User: The target is a plasmid segregation protein from Gammaproteobacteria.

Target sequence: MPESIPAGYEVLQELDELDSLLIIDLGGTTLDISQVMGKLSGISKIYGDSSLGVSLVTSAVKDTLSLARTKGSSYLADDIIIHKKDNNYLKQRINDENKISIVTEAMNEALRKLEQRVLNTLNEFSGYTHVMVIGGGAELICDTVKKNTQIRNERFFKTNNSQYDLVNGMYLIGN

Starting minibinder: SGARERLRRAVAELRQDPELGERFEIFRAQVRAQMGSSPRLRRQLARIFVAAVEFLLALRDRRHQ

Backbone model:
């Protein structure tokens, strides 16, 4: 019975009709959240916020670097965020060592605010069984999202390096 | 371009998978239909599709571990 392959379909039970995948995409200036119904059969909800993204943290660090006599670029600010727990790195990049704490305090407060806004948005979603965190900001929020959603490890997904850009998405949709 | 080639090869293998390939084609067809009916959402739908593809690839990888 080739057209009736229940065993093969059961192997794909990671997403059945009752499951849904919550996709959380945190970019530089946007937070996009979507909920995809089981078997990838449709998109039940889409949310977007073009004023919420990693740039809120980047800007806070960049603004405070000048207080620490450091000419900050967004590139340097992002590097500081990546290495936020490496005190030797911070001492190398921040000219006024007495002001490192001001920079890290501003960074941590901006991150806390970003996380809270993401969590507030997540409260509008329910019934999902699987979570996927993507985008350039995924590393910043994934632990907080995982804790808040209480999703088991095997149902929680994160991409560390998005090699699937919009151009490739358009190509695959058309071909 | 190396990353793009790797993605396309991974997707080609995914599409040959008897179970995951079917999910890929069904969702692709639905996204194409939604893009036709809602052109202003085209970019958002493409990002959702890429995320779903990445999810399917992760499921495949877990199955073959």
């Amino acid at each position: 019975m080739p057209e009736s392959i229940p065993a093969g379909y059961e192997v794909l039970q990671e997403l059945d009709e009752l499951d849904s995948l919550l996709i959380i995409d945190l970019g530089g200036t946007t937070l996009d959240i979507s909920q995809v119904m089981g078997k990838l059969s449709g998109i039940s909800k889409i949310y977007g916020d073009s004023s919420l993204g990693v740039s809120l943290v980047t800007s806070a660090v960049k603004d405070t670097l000048s207080l620490a006599r450091t000419k900050g670029s967004s590139y340097l600010a992002d590097d500081i965020i990546i290495h936020k727990k490496d005190n030797n790195y911070l001492k190398q990049r921040i000219n006024d060592e007495n002001k490192i704490s001001i920079v890290t305090e501003a960074m941590n407060e901006a991150l806390r605010k970003l996380e809270q806004r993401v969590l507030n948005t997540l409260n509008e979603f329910s019934g999902y069984t699987h979570v996927m965190v993507i985008g350039g900001g995924a590393e910043l929020i994934c632990d907080t999202v995982k804790k808040n959603t209480q999703i088991r490890n095997e149902r929680f997904f994160k991409t560390n390096n998005s090699q699937y850009d919009l151009v490739n998405g358009m190509y695959l949709i058309g071909n | 371009s190396g990353a793009r080639e790797r993605l396309r090869r991974a997707v080609a293998e995914l599409r040959q998978d008897p179970e995951l390939g079917e999910r890929f084609e069904i969702f692709r067809a639905q996204v194409r239909a939604q893009m036709g009916s809602s052109p202003r959402l085209r970019r958002q739908l493409a990002r959702i599709f890429v995320a779903a593809v990445e999810f399917l690839l992760a499921l495949r990888d877990r199955r073959h571990q």

Reply: All structures and binding effects here are computed predictions that only experiments could confirm.

User: What do the binder mutations Arg6→Thr and Phe27→Arg do?

Reply: Computed binding goes down, so the starting design remains the incumbent, the best so far. There, Arg6 in helix 1 hydrogen-bonds to target Gln163, and Phe27 in helix 2 rests against target Val36, Leu40 and Ile43. A charge probably suits that greasy patch poorly, but the mutant has no reliable pose to check.

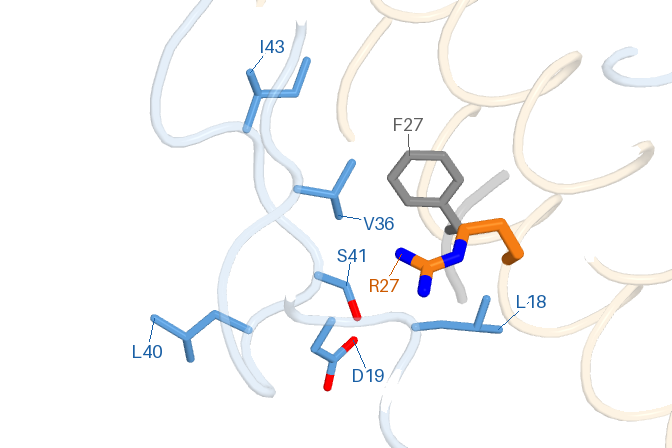
Phe27→Arg near target Val36, Leu40 and Ile43, with the old side chain gray, the new one orange and target residues blue. These views use one predicted model apiece and draw its polar contacts as dashes; the discussion ignores those that don't recur across predictions.

User: What about Arg8→Ile with Arg42→Leu?

Reply: This pair lowers computed binding. In the incumbent, Arg8 lies against target Tyr171, and Arg42 in helix 3 against target Met170. Shorter, branched side chains may lack arginine's reach, though the mutant's placement is too uncertain to tell.

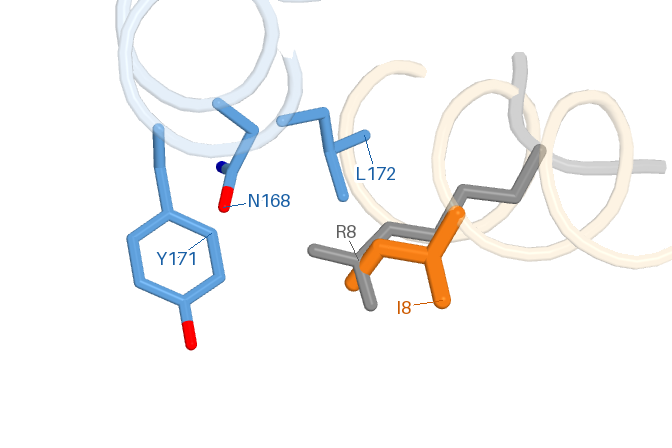
Arg8→Ile beside target Asn168, Tyr171 and Leu172.

User: And Arg47→Met with Ala58→Ser?

Reply: Computed binding falls. In the incumbent's helix 3, Arg47 forms a salt bridge with target Asp25, and Ala58 touches target Phe157. Methionine cannot pair charges, and serine brings a hydroxyl to a nonpolar contact. Either could hurt, and no trustworthy complex emerges.

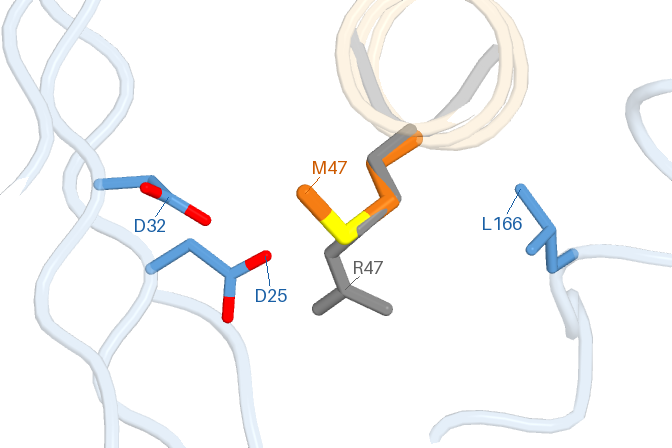
Arg47→Met overlaid on the earlier pose, with target Asp25, Asp32 and Leu166.

User: How do Leu7→Val and Phe49→His fare?

Reply: Computed binding is about level, and the incumbent stays. In helix 1, Val7 keeps leucine's contact with target Asn168 and trades Tyr164 for Leu172. In helix 3, His49 meets target Leu172 and Ile173 as phenylalanine does, suggesting that another flat ring can serve there.

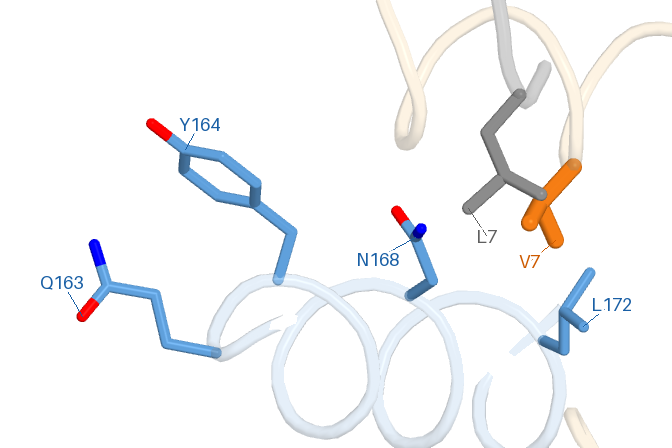
Leu7→Val among target Tyr164, Asn168 and Leu172.

User: What happens with Ala51→Gly and Arg62→Leu?

Reply: There is little change in computed binding, so neither is kept. Position 51 loses target Ile23, while position 62 loses target Phe157 and a hydrogen bond to the Glu154 backbone. The binder repositions, and its Arg40 gains a salt bridge with target Asp32, which may offset those losses.

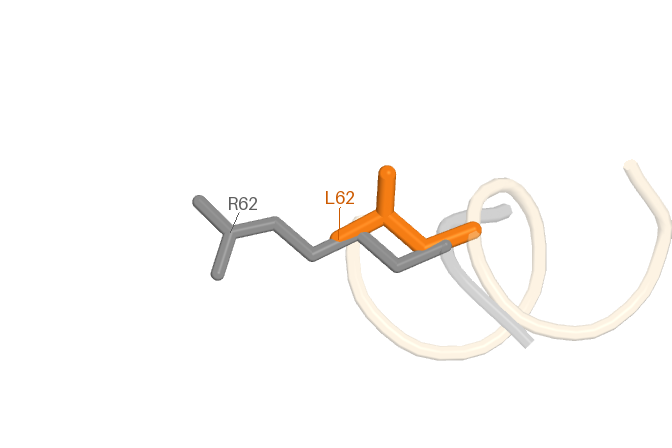
Arg62→Leu, with the old binder overlaid on the new pose.

User: And Arg47→Gln with Arg62→Lys?

Reply: Computed binding declines, with no dependable pose. Neutral glutamine cannot form the salt bridge to target Asp25, and lysine keeps the charge at 62 but has fewer ways to hydrogen-bond. Since Arg62 is expendable in the previous mutant and both Arg47 replacements accompany declines, Arg47 is the likelier cause.

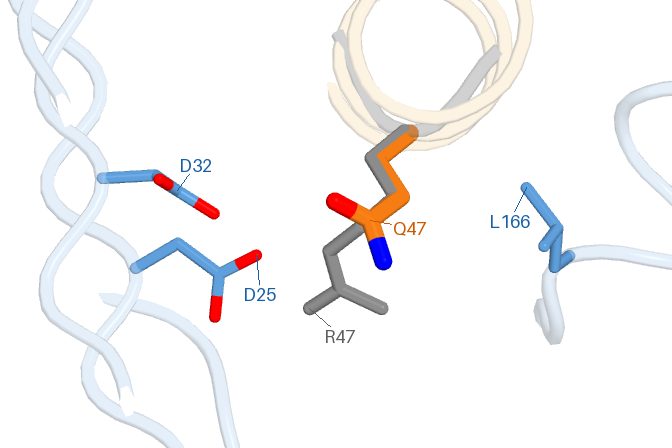
Arg47→Gln overlaid on the earlier pose, with target Asp25, Asp32 and Leu166.

User: What do Arg6→Ala and Asp61→Arg do?

Reply: Computed binding goes up sharply, and this mutant becomes the incumbent. Ala6 gives up the hydrogen bond to target Gln163, and position 61 in helix 3 has no lasting target contact before or after, so local contacts do not explain the gain. Elsewhere, binder Asp17 hydrogen-bonds to the backbone of target Gly8, while binder Glu19 and Leu20 reach target Tyr9 and Gly8, respectively.

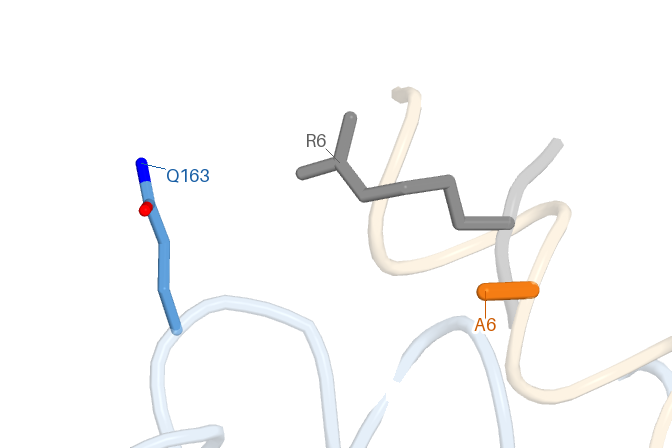
Arg6→Ala beside target Gln163.

User: What about Glu19→Leu with Phe55→Ala?

Reply: Against the new incumbent, computed binding drops steeply. Phe55 in helix 3 nestles among target Leu15, Leu21, His130 and Phe157, of which alanine retains only Phe157. In helix 2, Leu19 exchanges target Tyr9 for Val11 and Leu12. An underfilled hydrophobic pocket at 55 is a plausible cause, although neither mutation is tested alone.

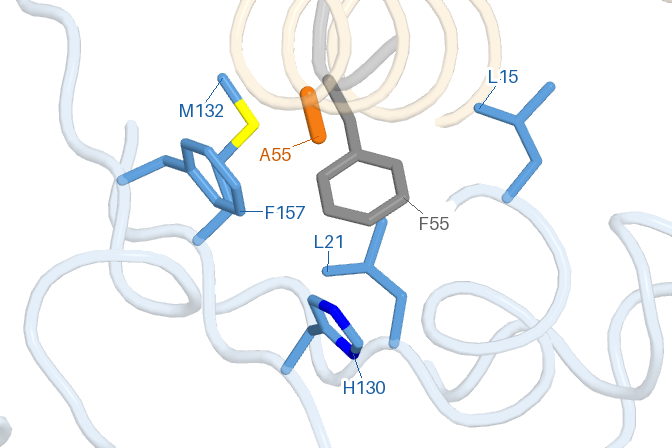
Phe55→Ala among target Leu15, Leu21, His130, Met132 and Phe157.

User: How do Glu54→Tyr and Arg63→His fare?

Reply: They send computed binding far down. In helix 3, Glu54 sits near the like charge of target Asp165, so replacing it might seem helpful, but the binder moves and Tyr54 only grazes target Ile5. His63 loses arginine's salt bridges with target Glu10 and Glu14, probably because histidine is shorter and mostly neutral.

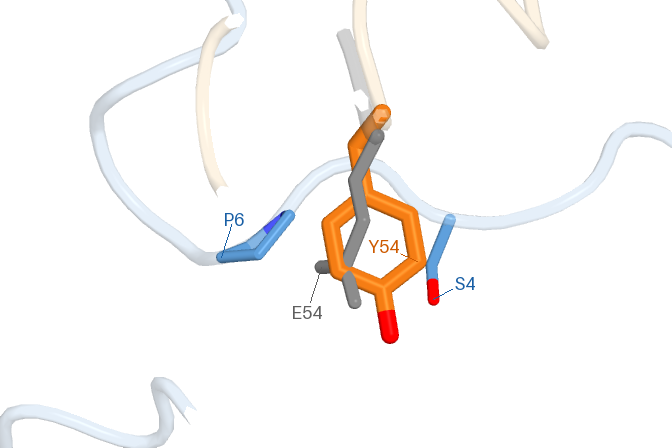
Glu54→Tyr near target Ser4 and Pro6, with the old binder overlaid on the new pose.

User: And Phe55→Ala with Arg60→Ala?

Reply: Computed binding is much lower. The binder settles differently, with Ala55 touching target Leu12 instead of phenylalanine's pocket, and Ala60 losing arginine's contact with target Val11. A large drop with a different partner mutation strengthens the case for a bulky side chain at 55.

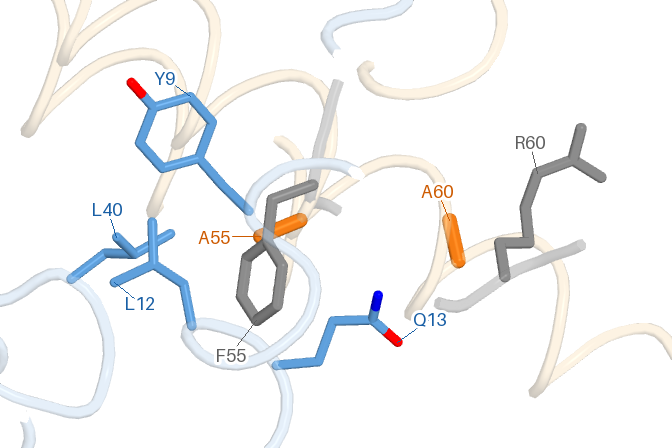
Phe55→Ala and Arg60→Ala near target Tyr9, Leu12, Gln13 and Leu40, with the old binder overlaid on the new pose.

User: What happens with Gln34→Arg and Arg60→Leu?

Reply: A large fall in computed binding follows. Gln34 in helix 2 only brushes target Ile43 and Ile46, whereas arginine hydrogen-bonds to the former's backbone and leans on the latter. However, Leu60 loses target Val11, and the shifted helix 1 gives up contacts with target Asn168, Tyr171 and Leu172. The wider losses appear to outweigh the local gain.

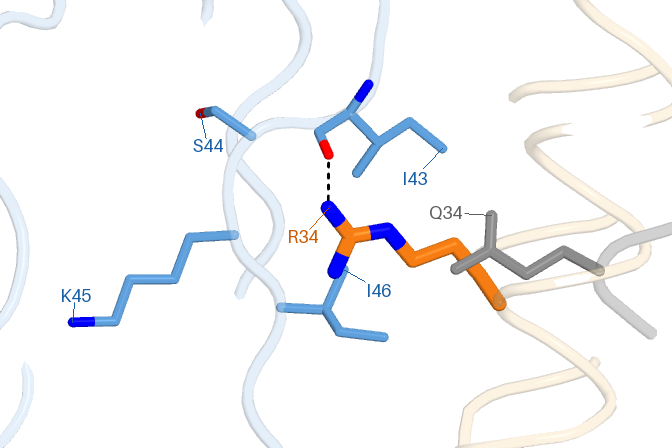
Gln34→Arg beside target Ile43, Ser44, Lys45 and Ile46.

User: What about Ala3→Glu with Leu20→Phe?

Reply: Computed binding rises greatly, making this the incumbent. Ala3 has no stable target contact, but Glu3 hydrogen-bonds to target Ser162 and lies against Tyr164, which binder Ser1 and Arg4 now also touch. Phe20 keeps leucine's contacts with target Gly8 and Leu12 and adds Val11 and Leu40. The larger ring seems to fill this nonpolar surface better, though either mutation could drive the gain.

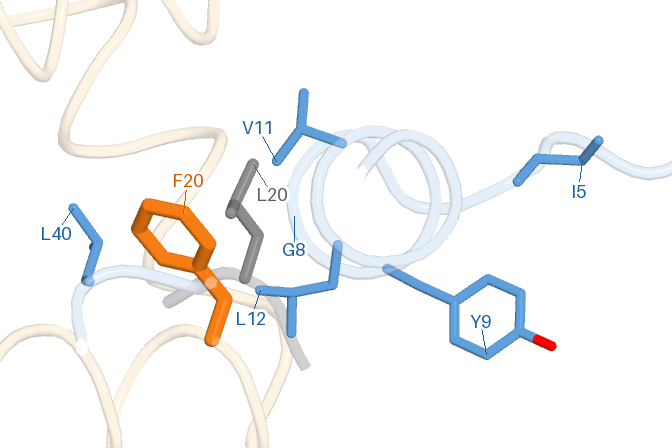
Leu20→Phe among target Gly8, Val11, Leu12 and Leu40.

User: And Arg4→Met with Phe55→Gln?

Reply: Computed binding sinks far below the new incumbent's. Met4 still touches target Tyr164, but the backbone hydrogen bond to target Asn168 disappears. In the altered pose, Gln55 is out of the pocket and beside target Ala7. A polar amide is probably a poor substitute for a buried ring.

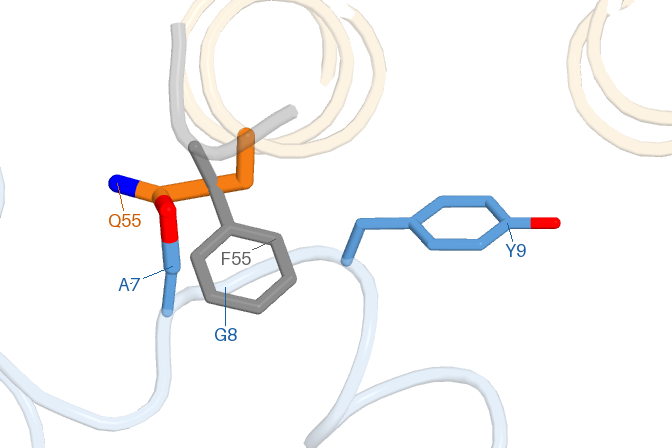
Phe55→Gln near target Ala7, Gly8 and Tyr9, with the old binder overlaid on the new pose.

User: What do Phe27→Met and Glu54→Asp do?

Reply: Together they bring computed binding down heavily. Met27 retains target Val36 and Ile43 but loses Leu40 and Gly42, suggesting that a flexible chain covers this patch less well than a ring. Glu54 only skims target Met132 and Thr159, whereas Asp54 meets target Tyr164. The binder shifts, and its Ser1 and Glu3 lose that tyrosine.

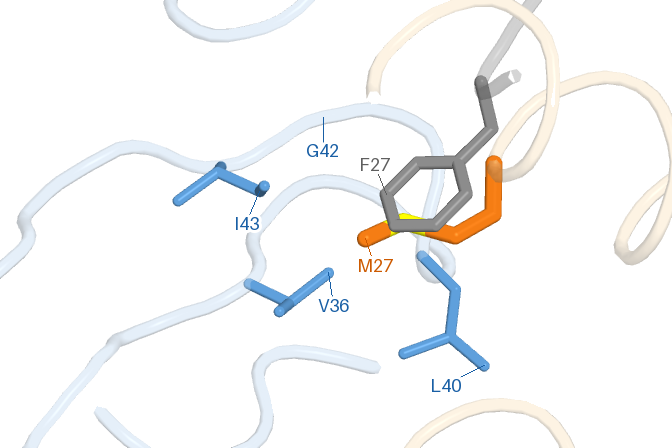
Phe27→Met among target Val36, Leu40, Gly42 and Ile43.

User: How do Arg28→Trp and Phe55→His fare?

Reply: Computed binding goes down a long way, and the mutant cannot be placed reliably. In the incumbent's helix 2, Arg28 hydrogen-bonds to the backbone of target Ile173, which rigid tryptophan may not manage. Histidine keeps a ring at 55, but a smaller, more polar one that may suit the pocket less.

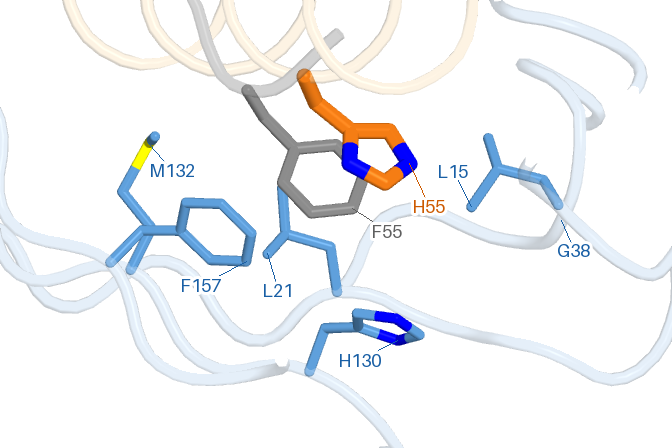
Phe55→His overlaid on the earlier pose, with target Leu15, Leu21, His130, Met132 and Phe157.

User: What about Arg42→His with Phe49→Leu?

Reply: The result is a steep drop in computed binding. His42 loses a glancing contact with target Met170, and Leu49 keeps target Ile173 but loses Leu172. Histidine at 49 holds both in the earlier, level mutant, so ring shape may matter. Yet both Arg42 replacements also accompany declines, leaving the cause open.

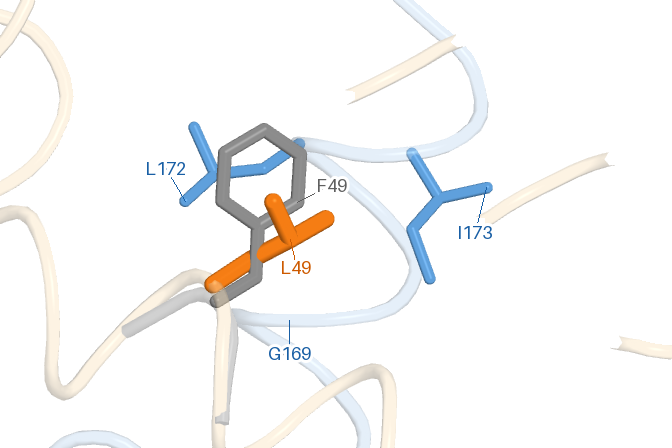
Phe49→Leu beside target Gly169, Leu172 and Ile173.

User: And Phe20→Leu with Ala52→Gly?

Reply: Computed binding plunges. As the binder moves, Leu20 holds none of phenylalanine's target contacts, and Gly52 loses alanine's light touch on target Ile23 and Leu40. This fits a preference for phenylalanine at 20, but leucine does make contacts in earlier designs, so glycine loosening helix 3 may also contribute.

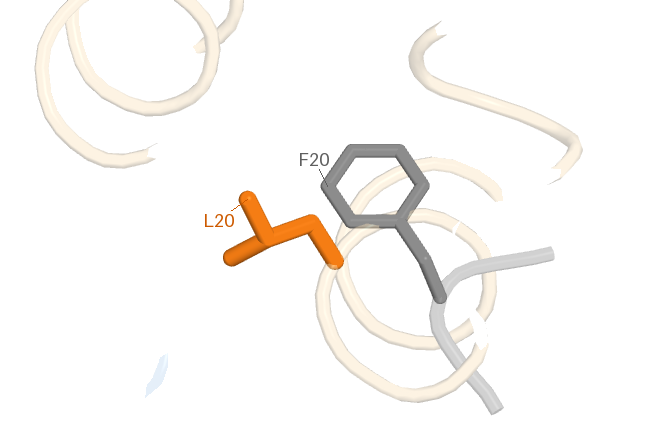
Phe20→Leu, with the old binder overlaid on the new pose.

User: Which design is best overall?

Reply: The incumbent carrying Ala3→Glu, Arg6→Ala, Leu20→Phe and Asp61→Arg is best. Its computed binding is far above the start's, and its interface is predicted with confidence.

Final sequence: SGEREALRRAVAELRQDPEFGERFEIFRAQVRAQMGSSPRLRRQLARIFVAAVEFLLALRRRRHQ

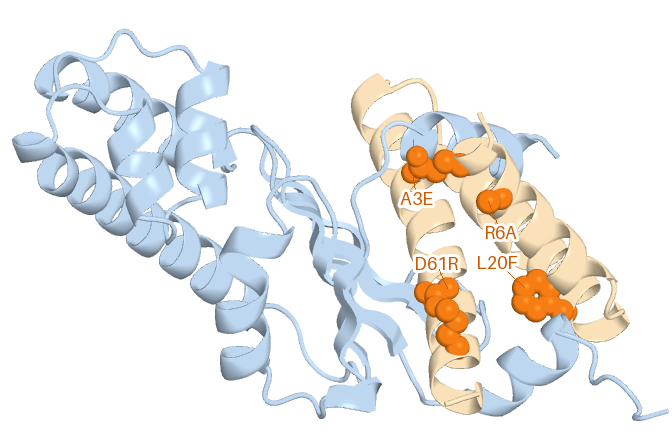
The final complex, with the target pale blue, the binder pale orange and side chains that differ from the start as orange spheres.

User: What does this target want from a binder?

Reply: The predictions favor aromatic side chains on its hydrophobic patches: binder Phe55 among target Leu15, Leu21, His130, Met132 and Phe157; binder Phe27 on target Val36, Leu40 and Ile43; binder Phe20 on target Gly8, Val11, Leu12 and Leu40; and a ring at binder position 49 against target Leu172 and Ile173.

Around these, they favor charge pairs and hydrogen bonds: binder Arg47 with target Asp25, binder Arg60 and Arg63 with target Glu10 and Glu14, binder Arg28 with the backbone of target Ile173, and binder Glu3 with target Ser162. Binder Ala6 and Arg61 are favored together, for reasons the contacts leave unclear.

They disfavor small or polar residues at 55, giving up the rings at 20 and 27, and neutralizing the arginines that face acidic target residues. Because every mutant pairs two mutations, each single-position preference remains an inference.